The starting design is a 70-residue minibinder with three helices, modelled against peptide-methionine (S)-S-oxide reductase from Bacteroidota (possibly one domain of it).

Target sequence: MKKIGFGGGCHWCTEAIFQALHGVELVEQGWISSVSPYDTFSEAVIVHFTKDINLEVLIEVHLLTHSSASAHSMRDKYRSAVYYFDDNDKAVIESVIGKLALENDTSYITQVLPFVDFRLNSENYLNYYKKDKHKPFCLTNINPKLTAIRKKFGQQVRTDF

Starting binder: RTERERQREYRRQFRELLRYALENSDTEEMRKVAAVIREFLSMDMDADMLEMPLMTVIAMIRKAVEAQNQ

Here is the predicted structure of the unmutated complex.
């Protein structure tokens, strides 16, 4: 089982997006820090995944579901990043982002950063979408993203989510 | 500042943003903003948890305004 971190949107949204994917076994919602100058904690998730989902798909889902080409992702609280736990993954992740940039004719501002530390959110805030899918935030900020990934990734998205 | 003072300040800002969204609720996007603010105001969140919801609402408003100006 492998791990990868994702930041760039609200971690309630990011949690729900990855929980919806086949091959994702656990999503830890919280904050990630990296090396200077990115050593402040920023909203993120850690995704634990099996061979039933490719790293490339995880990265593409992330880029599709947050403002990955917009300057407002420069906010320290919502840093647009993919965090690697294994140094050998850095070049692979960079290559995937570069490939997707060409395919989608866009310039992603998403950074590829080493994982340094993680802070789990309080139980009261975990599984925000699963606990009540009908909250206004879920309807306005999560459901459109789930619709987008169902359209593009069909079979990779759980039917019961 | 104390935890409660920070909490009160964030909730005050949410109320100001709610007033703004309601005054500009002729669009669906601003009506959605108002609903989200009401959701967050109904929750008993500590100050550390209110900062990111506040930033989220501000971002939603900016996007709604930018879309209207296009």
């Amino acid at each position: 089982m492998k791990k990868i971190g994702f930041g760039g949107g609200c971690h309630w949204c990011t949690e729900a997006i990855f929980q919806a994917l086949h091959g994702v076994e656990l999503v830890e919602q919280g904050w990630i820090s990296s090396v200077s100058p990115y050593d402040t904690f920023s909203e993120a998730v850690i995704v634990h995944f099996t061979k039933d989902i490719n790293l490339e798909v995880l990265i593409e889902v992330h880029l599709l579901t947050h403002s990955s080409a917009s300057a407002h992702s420069m906010r320290d609280k919502y840093r647009s990043a993919v965090y690697y736990f294994d140094d050998n993954d850095k070049a692979v992740i960079e290559s995937v982002i570069g490939k997707l940039a060409l395919e989608n004719d866009t310039s992603y501002i998403t950074q590829v950063l080493p994982f340094v530390d993680f802070r789990l959110n309080s139980e009261n805030y975990l599984n925000y979408y699963k606990k009540d899918k009908h909250k206004p935030f879920c309807l306005t900020n999560i459901n459109p993203k789930l619709t987008a990934i169902r359209k593009k990734f069909g079979q990779q998205v759980r039917t019961d989510f | 500042r104390t935890e409660r003072e920070r909490q009160r300040e964030y909730r005050r800002q949410f109320r100001e943003l709610l007033r703004y969204a309601l005054e500009n609720s002729d669009t669906e996007e601003m009506r959605k903003v108002a609903a989200v603010i009401r959701e967050f105001l109904s929750m008993d969140m500590d100050a550390d948890m209110l900062e990111m919801p506040l930033m989220t609402v501000i971002a939603m408003i900016r996007k709604a305004v930018e879309a209207q100006n296009q």

All structures and binding outcomes here are computed predictions, not measurements.

Binder helix 2 sets A35, V36 and E39 against target P136, with F40 between target W12 and F137 and E39 hydrogen bonding to target Y128. In the following loop, M43 and M45 meet target Y128 and Y125, respectively. From helix 3, M52 and M55 rest against target Y78, while E51 forms a salt bridge with target K77.

## Variant 1: L22E

L22E ranks far better than the starting design and becomes the current lead. Neither side chain at this helix 1 position holds a target contact, so the effect is probably indirect. Elsewhere, binder M43 reaches target W12 and the backbone of binder D46 hydrogen bonds to target Y125, while binder M49 leaves target W31 and N121.

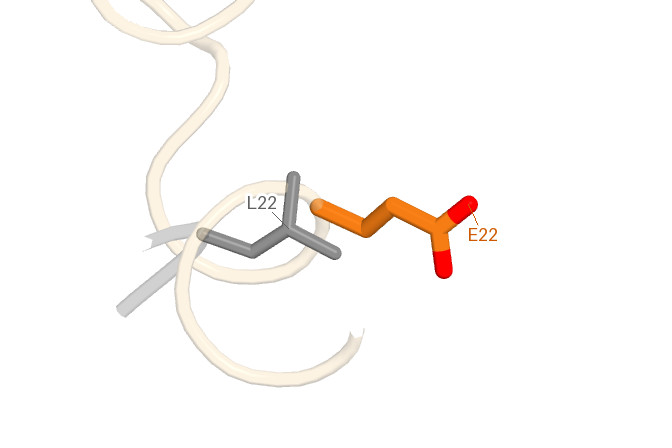
L22E, with the old side chain gray and the new one orange; target residues, blue in close-ups, are too distant to appear here. Only one of the repeated predictions is pictured each time, with dashes for its possible hydrogen bonds; the description keeps to bonds found in a majority of the models.

## Variant 2: F40L, M45L, T56P

Together, F40L, M45L and T56P underperform the lead by a wide margin in silico. In helix 2, L40 keeps target W12 but loses F137, while L45 preserves the methionine's loop contacts. Proline lacks a backbone amide hydrogen and may distort helix 3 at position 56, although this variant isolates none of the changes.

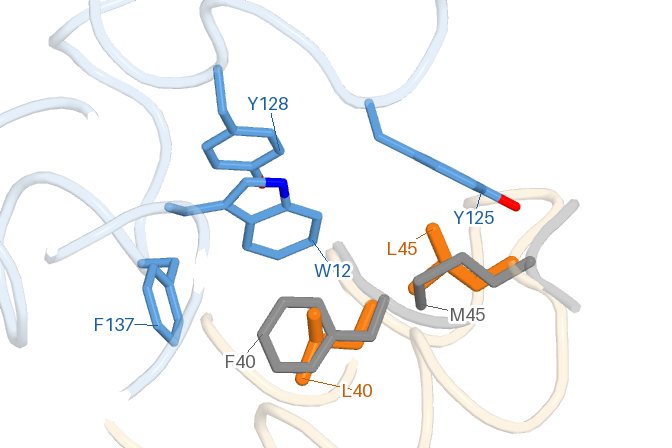
M45L and F40L beside target W12, Y125, Y128 and F137.

## Variant 3: D44F

D44F scores far below the lead. The loop aspartate only grazes target N124 and Y125, yet with phenylalanine the binder cannot be placed reliably. A small polar residue may support a loop shape that a bulky ring disrupts.

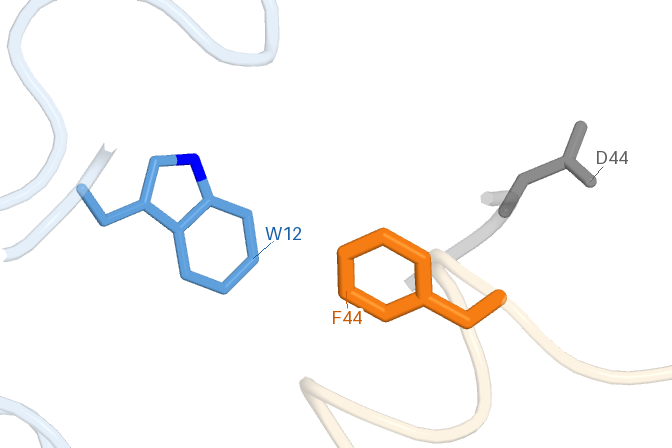
D44F laid onto the earlier design's pose, near target W12.

## Variant 4: E39H, D46E, M60G

The combination of E39H, D46E and M60G is predicted to diminish binding sharply. In helix 2, H39 still hydrogen bonds to target Y128 but loses target F137, including the bond to its backbone. Loop residue E46 retains its backbone bond to target Y125, and G60 gives up a marginal contact with target T140 and N141. Both the missing hydrogen bond and a flexible glycine in helix 3 could contribute.

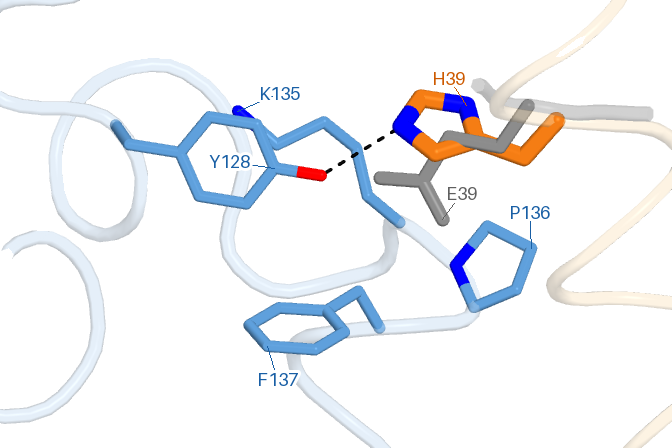
E39H with target Y128, K135, P136 and F137.

## Variant 5: P53L

P53L is expected to enhance affinity and is carried forward. The helix 3 proline has no persistent target partner, whereas leucine lies against target W12. Binder D46 also adds a hydrogen bond and packing with target Y125. Leucine plausibly helps by covering the nonpolar indole ring and allowing a more regular helix.

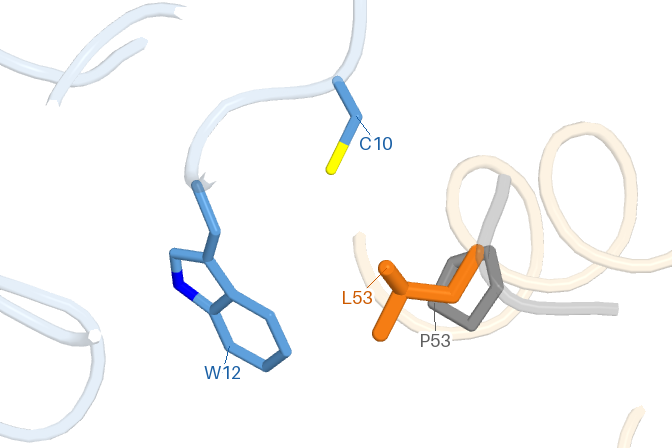
P53L beside target C10 and W12.

## Variant 6: A35Y

With A35Y, the design ranks far worse than the current lead. The helix 2 alanine sits against target P136, but the tyrosine variant adopts a different pose, its ring meeting target G9, C10 and Y78, with a hydrogen bond to the C10 backbone. The original arrangement probably lacks room for so large a residue.

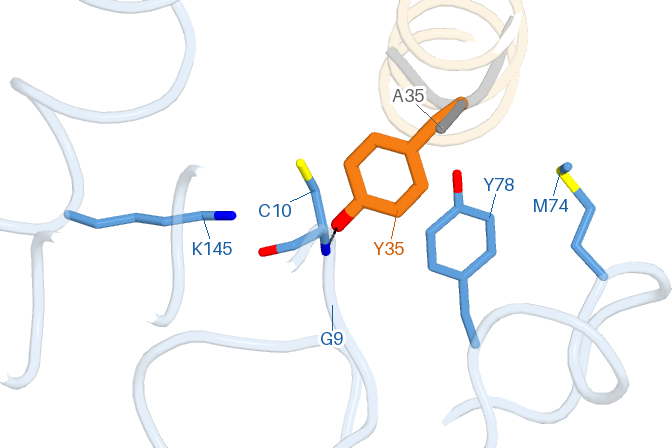
A35Y with the old binder laid onto the new pose, showing target G9, C10, M74, Y78 and K145.

## Variant 7: E39L, D48R, R62Q

E39L, D48R and R62Q are jointly expected to reduce affinity greatly, and no dependable pose emerges. Leucine cannot reproduce the hydrogen bonds from binder E39 to target Y128 and the F137 backbone. In helix 3, D48R reverses a charge that pairs with target K77, while R62 has no regular target contact to lose. The changes at 39 and 48 are thus the likelier causes.

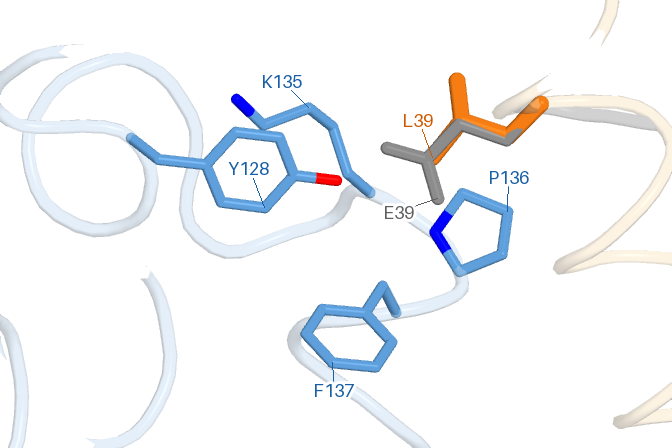
E39L laid onto the earlier design's pose, with target Y128, K135, P136 and F137.

## Variant 8: Y20F, E29D, L50A

The variant carrying Y20F, E29D and L50A ranks about level with the lead, which is retained. These positions lie in helices 1, 2 and 3, respectively, and none engages the target consistently before or after, which may explain the tolerance.

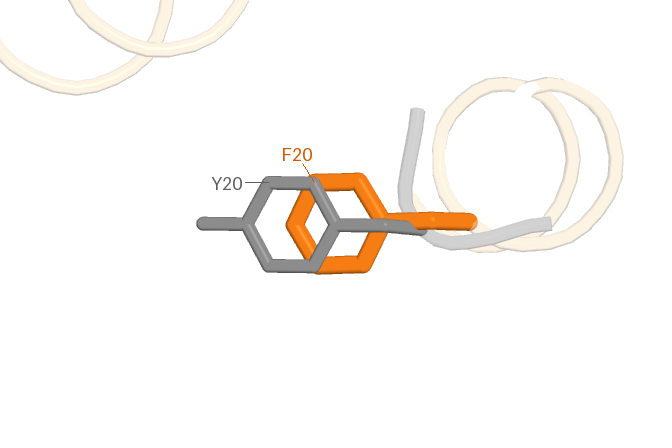
Y20F, with no target residue near enough to draw.

## Variant 9: T56V

T56V leaves predicted binding essentially unchanged and is not kept. Replacing a hydroxyl with a methyl preserves this helix 3 contact with target F137 and adds target C10, while binder M60 loses target T140. The site appears to accept either small branched residue.

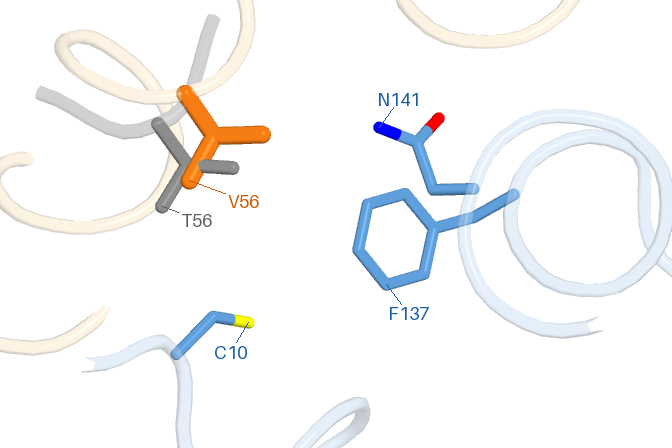
T56V among target C10, F137 and N141.

## Variant 10: M45L

On its own, M45L scores about the same as the lead and is set aside. The loop leucine holds target Y125, as methionine does, and also reaches target W12. Either hydrophobic side chain seems adequate, making M45L an unlikely source of the drop in variant 2.

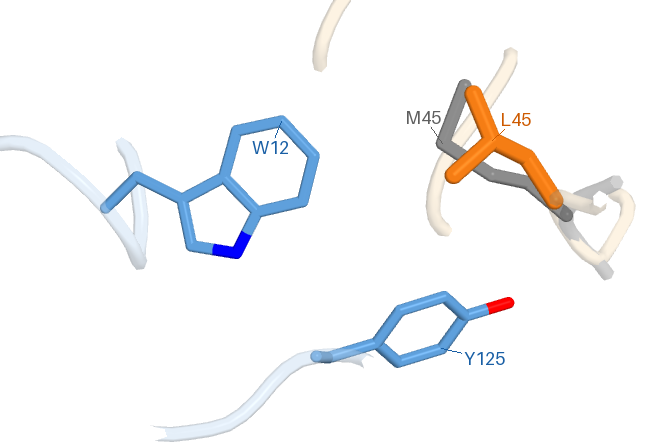
M45L beside target W12 and Y125.

## Variant 11: E29N

E29N performs on a par with the lead in silico and is not adopted. Neither residue at this helix 2 position maintains a target contact, and its negative charge appears dispensable.

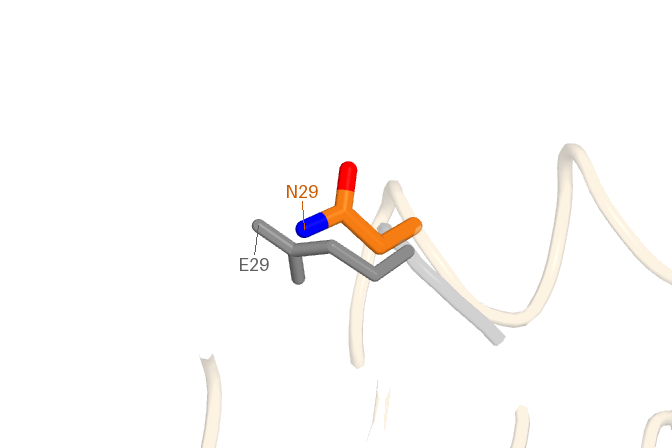
E29N, with no target residue within drawing range.

## Variant 12: F40Y

A large loss of binding is predicted for F40Y. The helix 2 tyrosine touches target W12 and F137 just as phenylalanine does, although binder M60 loses target F137. These contacts do not explain the size of the drop; placing a polar hydroxyl in a nonpolar site may be costly.

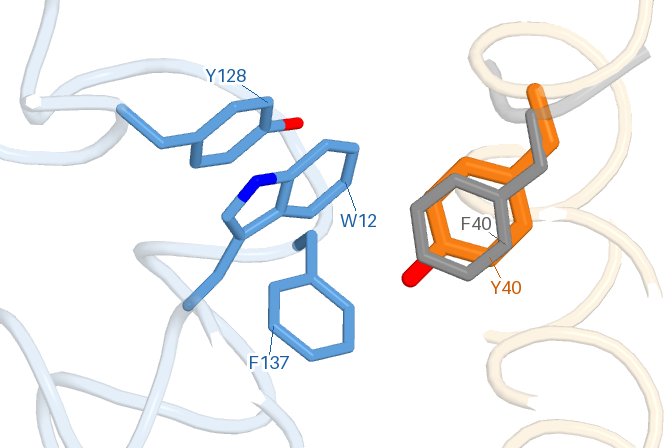
F40Y with target W12, Y128 and F137.

## Variant 13: D46I

D46I heavily underperforms the lead in silico and yields no trustworthy pose. The loop aspartate lies against target Y125 and hydrogen bonds to it through both backbone and side chain. Isoleucine cannot supply the side-chain bond, and its branching may also strain the loop.

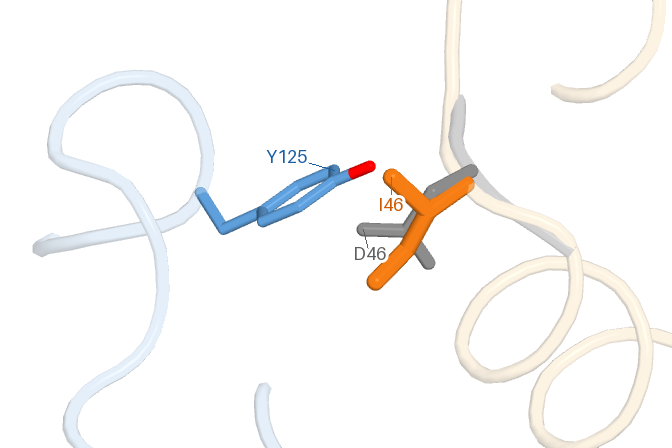
D46I laid onto the earlier design's pose, beside target Y125.

## Variant 14: E23R, F40L, T56V

Together, E23R, F40L and T56V are predicted to boost binding, and all three enter the current lead. Position 23 in helix 1 remains without a stable target contact. Binder L40 keeps target W12 but releases F137, which binder E39 and L53 now pack against, and V56 adds target C10.

T56V alone is neutral, so the gain presumably involves E23R, F40L or the combination. Leucine is evidently tolerated at 40 here, leaving T56P the likeliest problem in variant 2.

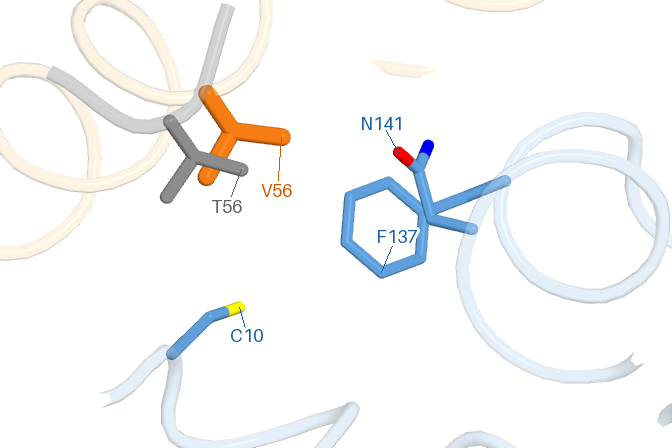
T56V with target C10, F137 and N141.

## Variant 15: V36L

V36L scores far below the current lead. The helix 2 valine touches target P136 and F137, whereas leucine keeps only F137. Binder E39 gains a salt bridge with target K135 but loses its packing on P136 and F137 and its bond to the F137 backbone. The longer side chain may push the helix out of its close fit.

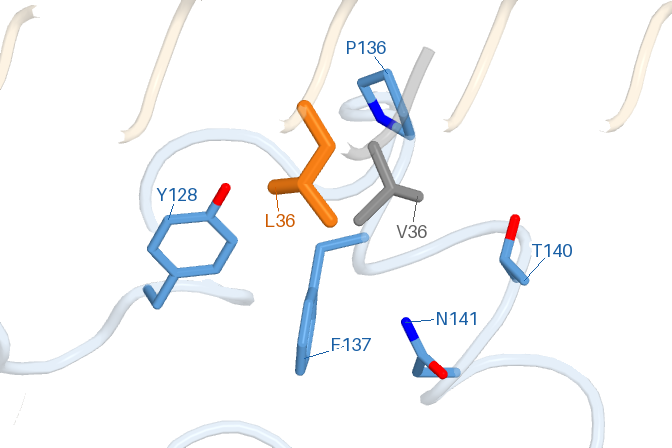
V36L with target Y128, P136, F137, T140 and N141.

## Variant 16: V36N, E39I, M49L

Combining V36N, E39I and M49L gives a design that ranks far worse, with its placement left uncertain. In helix 2, asparagine brings polarity to the contact with target P136 and F137, and isoleucine removes the glutamate's hydrogen-bonding group. M49L reshapes a helix 3 contact with target W12 and Y125. Any of these could contribute.

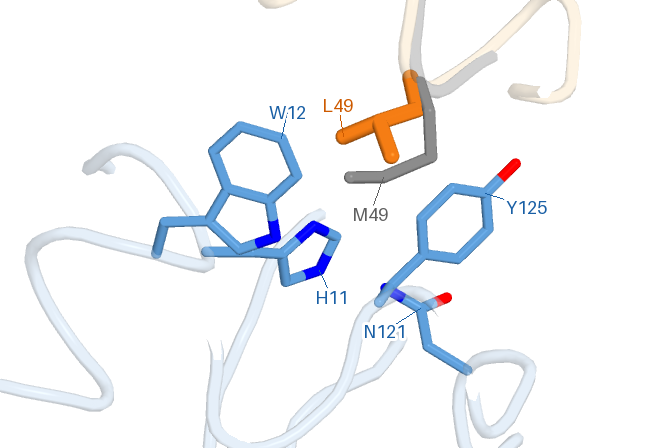
M49L laid onto the earlier design's pose, with target H11, W12, N121 and Y125.

## Variant 17: E29D

E29D has no appreciable effect on expected affinity, and the lead stands. Shortening this helix 2 side chain neither makes nor breaks a lasting target contact, consistent with the other changes at 29.

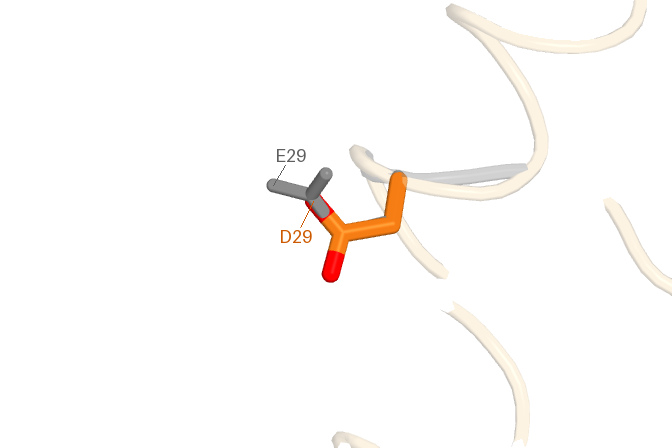
E29D, with no target residue close enough to show.

## Final design and target preferences

The best design is variant 14, which carries L22E, E23R, F40L, P53L and T56V. It ranks far better than the start, and its interface is predicted with confidence.

Final binder: RTERERQREYRRQFRELLRYAERNSDTEEMRKVAAVIRELLSMDMDADMLEMLLMVVIAMIRKAVEAQNQ

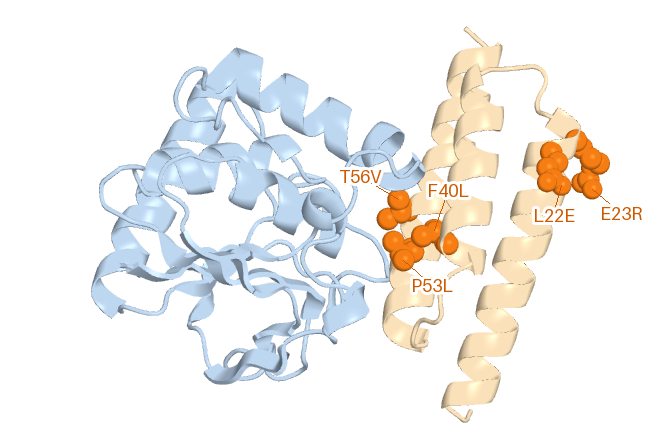
The final complex, with the target pale blue, the binder pale orange and side chains that differ from the start as orange spheres.

The predictions favor a closely fitted nonpolar surface over target W12, P136 and F137: compact A35 and V36, leucine or phenylalanine at 40, leucine at 53, and valine or threonine at 56. Binder M43, M49 and methionine or leucine at 45 extend this surface toward target Y125 and Y128, while binder M52 and M55 cover target Y78.

They also favor acidic residues around that surface. Binder E39 hydrogen bonds to target Y128 and the F137 backbone, binder D46 bonds to target Y125, and binder D48 and E51 pair with target K77. Of these, only D46 is changed in isolation. Away from the interface, glutamate is strongly preferred to leucine at binder position 22, while position 29 is tolerant.

The predictions argue against added bulk at binder positions 35 and 36, tyrosine at 40, and hydrophobic replacements for the loop aspartates 44 and 46. With less certainty, because the evidence comes from combined changes, they also disfavor replacing E39, reversing the charge at 48, and placing proline at 56 or glycine at 60.